Substitutions in an antibody Fv against a Hint domain-containing protein

The target was a Hedgehog/Intein (Hint) domain-containing protein from Pseudooceanicola marinus.

Target sequence: MHPEYAKSYPARNSSGARHAAVIPSDSTDLPVRPRALYVGTGGDLALRDAAGVVAIRRNVAAGTEIAFEAVRVMATGTTASDILAIW

Starting Fv, with heavy (HC) and light (LC) chains each numbered sequentially: VH: QVQLQQSGPELVRPGVSVKISCKGSGYTFTTNLLHWVKQSHAKSLEWIGVFLPYNGSANYNQKFKGRATMTVDKSSSTAYMELARLTSEDSAIYYCARDDTDRRGSSGLAYWGQGTSVTVSS VL: DIVLTQSPASLAVSLGQRATISCRASESLLLFGENVLNWFQQKPGQPPKLLISAASNLESGVPARFIGSGSGTDFSLNIHPVEEDDTAMYFCQQDKKTPYTFGGGTKLEIK

Predicted structure:
């Protein structure tokens, strides 16, 4: 087999990872602390961290996965959509 | 100690604008949403809108969109709400309010300004 | 818009007895298994004071005799035992979905 075929690595499927759709909310924390957020439709993403700080990630591209343990995805300031929490 | 201090009473004629201030102290002003709420003569409460002082992103109640404008001066930790084309139905007390950031889960508006009375008189 | 209907509009209760205030929402207030419904107390000349968040979570410094309950569309605030200081207006409020809305209020008097 050609050396590039030797790169058919046994990929370890991480099928145990969980995810759920995010409904942005100004009042309610995510039901779990995610390890990451997936953004299906690009835009701005307003996130609250564990210290209560809200900041905006501008112009997040569609298909982006953000490794961040967000406490809340804010409705105000978020224009991105089709968001999944991954944990 | 979190405190929201609002500007004083306004007596105005119909058709003009009013601009109400809300100065925050005792916390980092840009880290929390700030809400504006109207309380009319009938004691009813109406939400005007919410904004994020970090960058001025806002959601308005459609009833007030086009007449209400929420702004911020981050350097003075002061938010503003301007209401245009006033009528007698706009005579009310206007509040600014902030959420409680010390609590995980669902949270409500724990901190309120003292209110600003606006009287529209022909 | 989510309409919150409070009842009764006013209520007179003897000192030491139970006051019950109802709030009904025009649609479910559940979000992620939590009820996004708050209760406020307002005394004359003062801003509203948050008593209860998430239907049943007592705010810091609020006496335990204030009890919020209910789920989905039907909620209540119970005050037992009622004290003189409880004379006020009481409002429910939802902040699940914009525009955020308040109930019409309930006036509680101690007789």

All structures and binding outcomes here were computed predictions, and none was measured experimentally.

The first variant, HC F51P+L52H, was predicted to weaken binding greatly, and it could not be placed reliably on the target. HC L52 had rested against target V54 and I56, while HC F51 only grazed target T76. Histidine may have suited that hydrophobic patch poorly, or proline may have distorted CDR-H2.

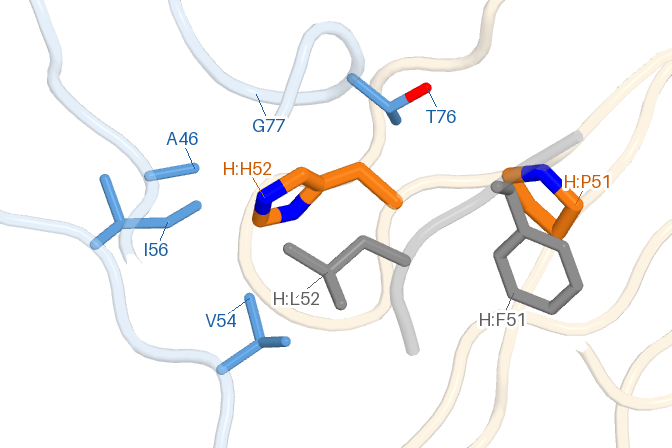
HC F51P+L52H overlaid on the earlier pose near target V54, I56 and T76, with old side chains gray, new ones orange and target residues blue. These views use one predicted model apiece and draw its polar contacts as dashes; the description keeps to bonds found in a majority of the models.

With HC Y54S+R104I and LC L31F+V36A, predicted affinity stayed about level with the incumbent, still the starting design. Serine gave up the contact of HC Y54 with target A55 and I56, whereas the larger LC F31 added target S25. The other two positions remained marginal, and hydrogen bonds to target R72 and T76 disappeared elsewhere. Gains and losses may have cancelled.

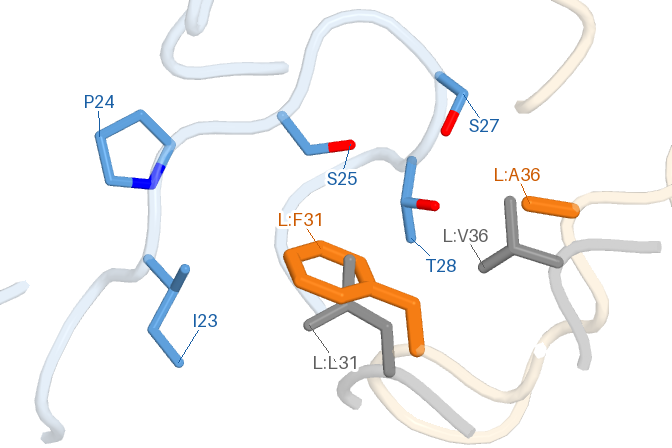
LC L31F+V36A beside target I23, S25, S27 and T28.

HC T31I+L33S made the modelled interaction much weaker, leaving no dependable pose. HC T31 had lain against target V53, and HC L33 against target D26, M74 and T76. A small polar serine probably could not replace the leucine's packing, although the bulkier isoleucine could also have interfered.

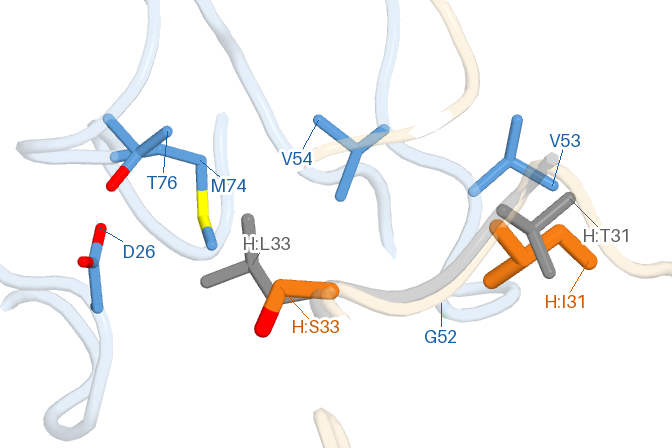
HC T31I+L33S overlaid on the earlier pose near target D26, V53, M74 and T76.

HC R104P+S107D increased predicted affinity and became the incumbent. HC D107 kept the backbone hydrogen bond with target S27 and replaced serine's hydrogen bond to target R72 with a salt bridge. HC S106 also gained a hydrogen bond to target T28. Since HC 104 only brushed target D29 either way, the new charge pair seemed the likelier cause.

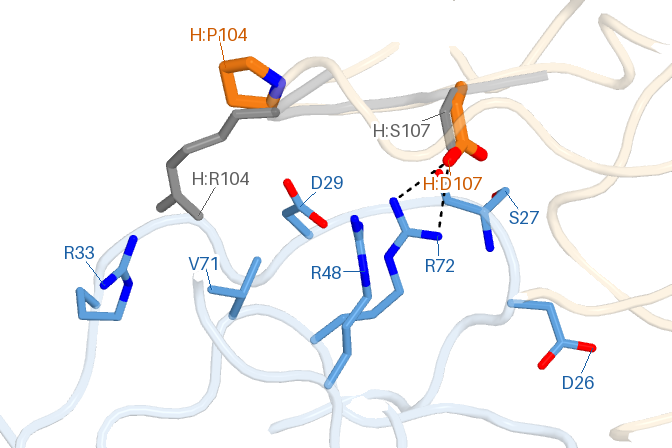
HC R104P+S107D with target S27, D29, R48 and R72.

Combining HC L52P+S106K with LC F32I+V36T sharply decreased predicted affinity, and no trustworthy complex emerged. The substitutions removed the leucine against target V54 and I56, the serine bonded to target T28, and the aromatic ring over target I23, L30 and P31. LC V36 had been peripheral. The damage could not be assigned to any one change.

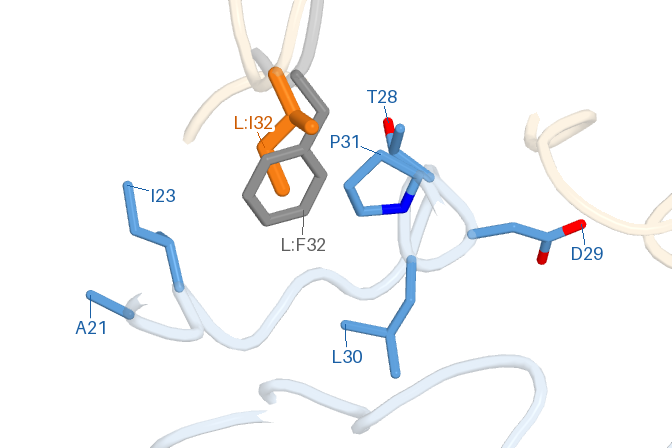
LC F32I overlaid on the earlier pose near target I23, L30 and P31.

LC E34Q+D95L was predicted to strengthen binding and was carried forward. LC L95 lay against target S27 and kept its backbone hydrogen bond there, just as aspartate had, while LC Q34 loosened its contact with target T28. These contacts did not explain the gain, though shedding negative charge near a target loop bearing D26 and D29 may have helped.

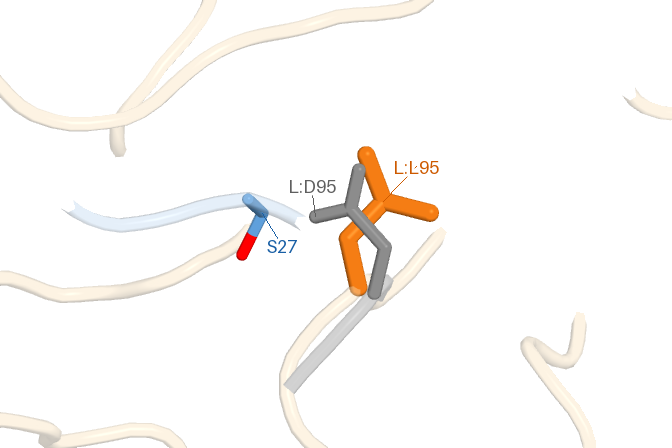
LC D95L beside target S27.

HC T101V with LC T98S left the modelled interaction essentially unchanged and was not kept. HC V101 still touched target R48 but lost the backbone hydrogen bond to it, and HC D99 and D107 formed salt bridges with that arginine, perhaps compensating. LC 98 made no lasting contact in either form.

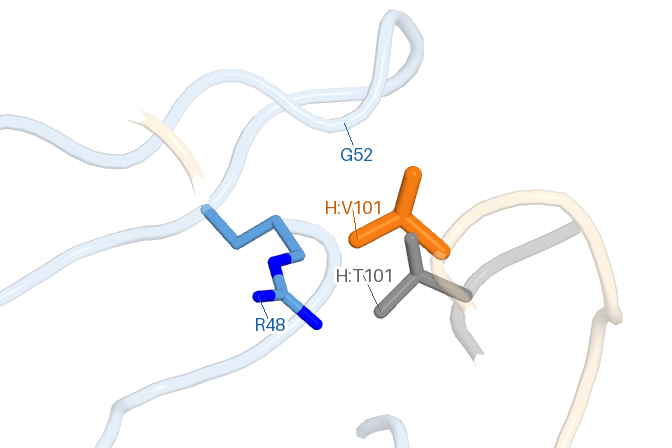
HC T101V with target R48 and G52.

For HC T101I with LC F32H, predicted affinity was again similar, so the incumbent stayed. LC H32 preserved the ring's packing and added hydrogen bonds to the backbone of target I23 and D29. HC I101 largely withdrew from target R48, which paired with HC D99. Histidine thus appeared to be an acceptable ring at LC 32.

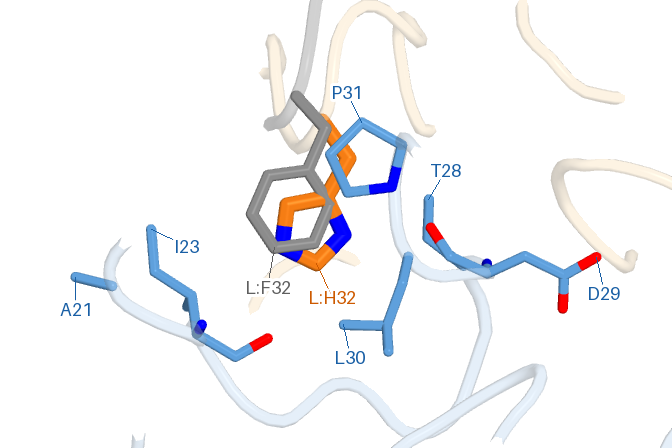
LC F32H among target I23, T28, D29, L30 and P31.

HC V50D+D107E was predicted to weaken binding severely, with no reliable placement. HC V50 had sat at the edge of target D26 and T76, so an aspartate there may have been repelled by D26. The longer glutamate might also have fitted badly where HC D107 had engaged target S27 and R72.

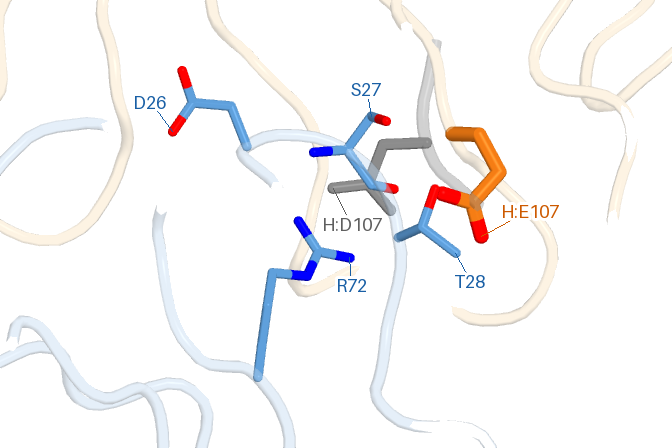
HC D107E overlaid on the earlier pose near target S27 and R72.

Under HC P104R+D107S, which restored the starting residues at both positions, the modelled interaction got weaker. HC S107 hydrogen-bonded to target D26, S27 and R72, but the salt bridge was gone, as were backbone hydrogen bonds from CDR-H3 to target D29 and R48. Neutral hydrogen bonds apparently did not make up for the charge pair.

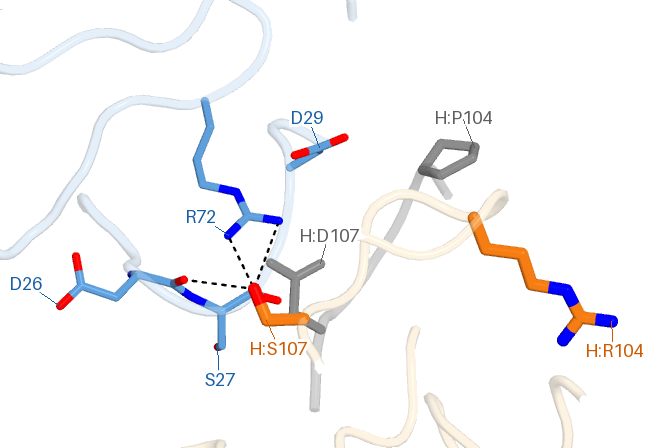
HC P104R+D107S with target D26, S27, D29 and R72.

HC F51N with LC L31F made little difference to predicted affinity and was set aside. Neither residue at HC 51 held a steady contact, suggesting that the interface did not need that ring. LC F31 again reached target S25 as well as I23 and T28, without a net benefit.

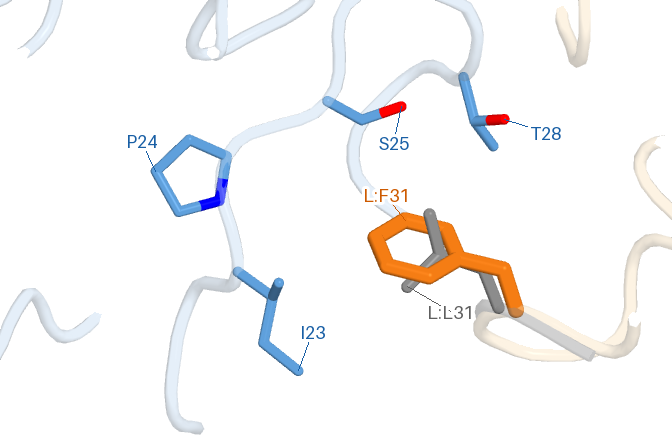
LC L31F beside target I23, S25 and T28.

After HC L52Q with LC Y100K, predicted affinity fell steeply and the pose became uncertain. Glutamine put a polar amide where leucine had met target V54 and I56, and lysine removed the tyrosine that had both leaned on and hydrogen-bonded to target D26. Either loss could have been responsible.

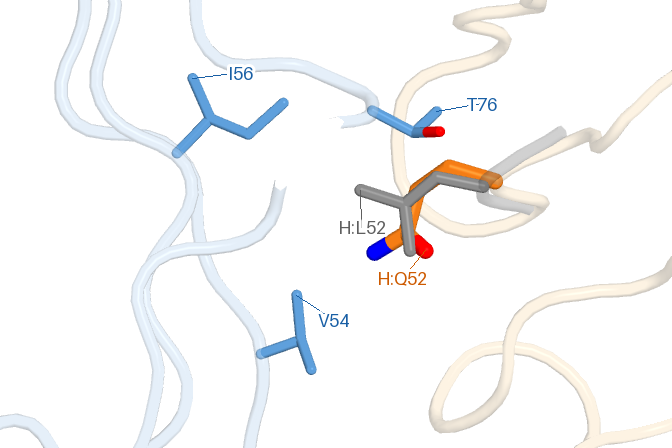
HC L52Q overlaid on the earlier pose near target V54, I56 and T76.

HC T101V+P104R+D107S with LC L95S gave a far weaker modelled interaction. The salt bridge to target R72 vanished, along with the hydrogen bonds from HC G105 to target D29 and HC S106 to target T28. LC S95 added a hydrogen bond to target S27, yet the drop exceeded that for HC P104R+D107S alone. Because HC T101V had been tolerated earlier, this hinted that leucine suited LC 95 better than serine.

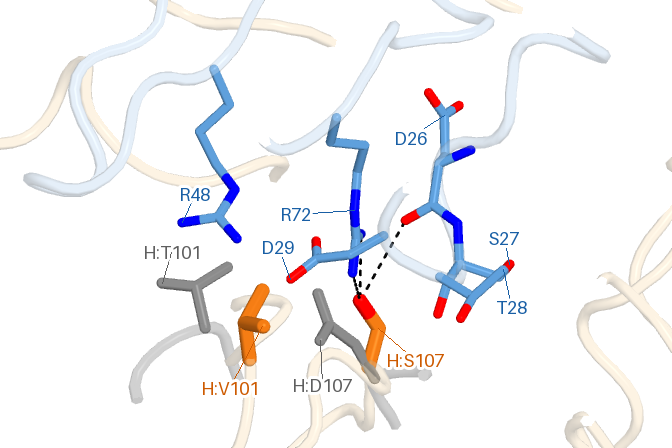
HC T101V+D107S with target S27, D29, R48 and R72.

HC L33I+F51S+L52F+Y54R caused a large decrease in predicted affinity and yielded no credible pose. It altered the side chains covering target D26, M74 and T76 together with those along target V54 to I56. Both leucines were replaced by hydrophobic residues, so shape may have mattered, but the serine and arginine could not be ruled out.

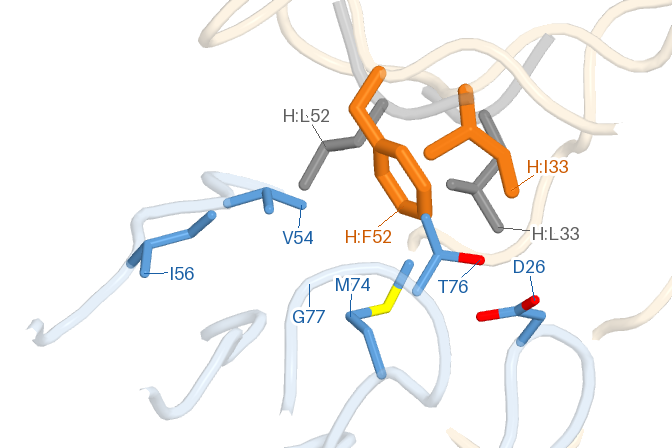
HC L33I+L52F overlaid on the earlier pose near target V54, I56, M74 and T76.

With HC V50S+T101V+P104R and LC L31F, the modelled interaction got stronger, and this variant became the incumbent. HC S50 hydrogen-bonded to target T76, which valine had only skimmed, while HC N59 lost its bond there. LC F31 added target S25, and HC T31 gained a backbone hydrogen bond with target V54. HC V101 and R104 made no stable contact. The other substitutions had appeared before in variants that brought no gain, making HC S50 a plausible but unproven contributor.

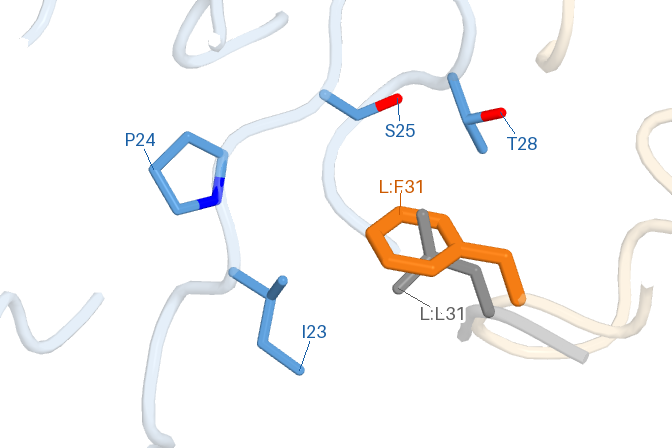
LC L31F with target I23, P24, S25 and T28.

HC S50A+D99N decreased predicted affinity. Alanine lacked the hydroxyl that had bonded to target T76, and neutral asparagine lost the salt bridge with target R48. Contacts with target V54 and I56 also thinned. The hydroxyl, the charge or both probably mattered.

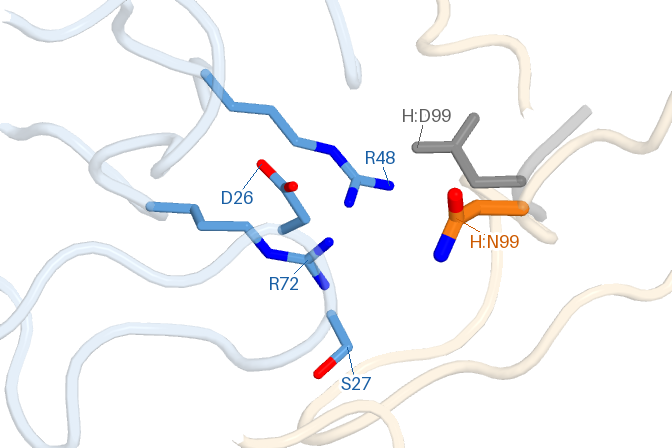
HC D99N near target D26, S27, R48 and R72.

HC D107S with LC F31L was predicted to weaken binding greatly. In the incumbent, HC D107 bridged both target R48 and R72, whereas serine offered those arginines only a hydrogen bond to R72. LC L31 touched target I23 but not S25 or T28, and HC S106 also let go of T28. Every variant that returned HC 107 to serine had fared worse, which pointed to the lost charge, though the ring may have counted too.

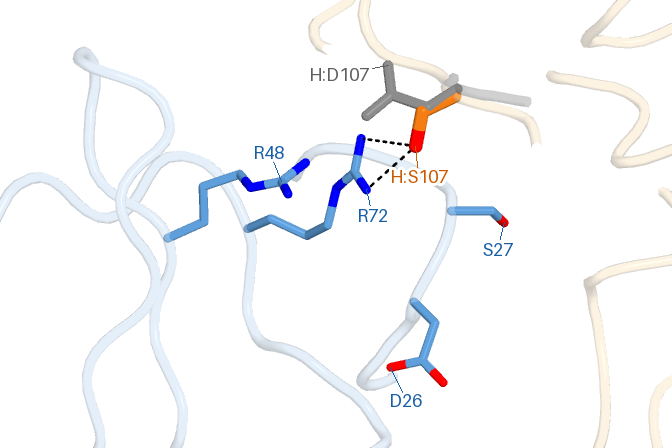
HC D107S with target S27, R48 and R72.

The best design overall carried HC V50S+T101V+S107D and LC L31F+E34Q+D95L, with HC 104 back at arginine. Its predicted binding was far stronger than that of the starting Fv, and its interface was modelled with confidence.

Final sequence: VH: QVQLQQSGPELVRPGVSVKISCKGSGYTFTTNLLHWVKQSHAKSLEWIGSFLPYNGSANYNQKFKGRATMTVDKSSSTAYMELARLTSEDSAIYYCARDDVDRRGSDGLAYWGQGTSVTVSS VL: DIVLTQSPASLAVSLGQRATISCRASESLLFFGQNVLNWFQQKPGQPPKLLISAASNLESGVPARFIGSGSGTDFSLNIHPVEEDDTAMYFCQQLKKTPYTFGGGTKLEIK

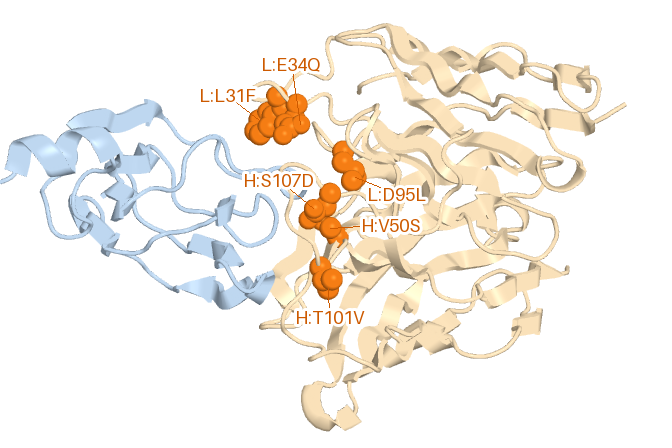
The whole final complex, with the target pale blue, the binder pale orange and side chains that differ from the start as orange spheres.

The predictions favored acidic side chains facing target R48 and R72, most clearly aspartate at HC 107, supported by HC D99. Along the target stretch from I23 to P31, they favored hydrogen bonds from HC G105, S106 and D107 and from LC Y100, with a ring at LC 32 and phenylalanine accepted at LC 31. Neutral LC Q34 and L95 were preferred as a pair over acidic residues. Leucines at HC 33 and 52 covered target M74, T76, V54 and I56, and a small hydroxyl at HC 50 appeared to suit target T76. HC 101 and 104 tolerated variety.

The changes to avoid, all seen only in combinations, were replacing HC L33 or L52, putting proline in CDR-H2 or an acid at HC 50, neutralizing HC D99 or D107, lengthening HC D107 to glutamate, and placing lysine at HC 106 or LC 100.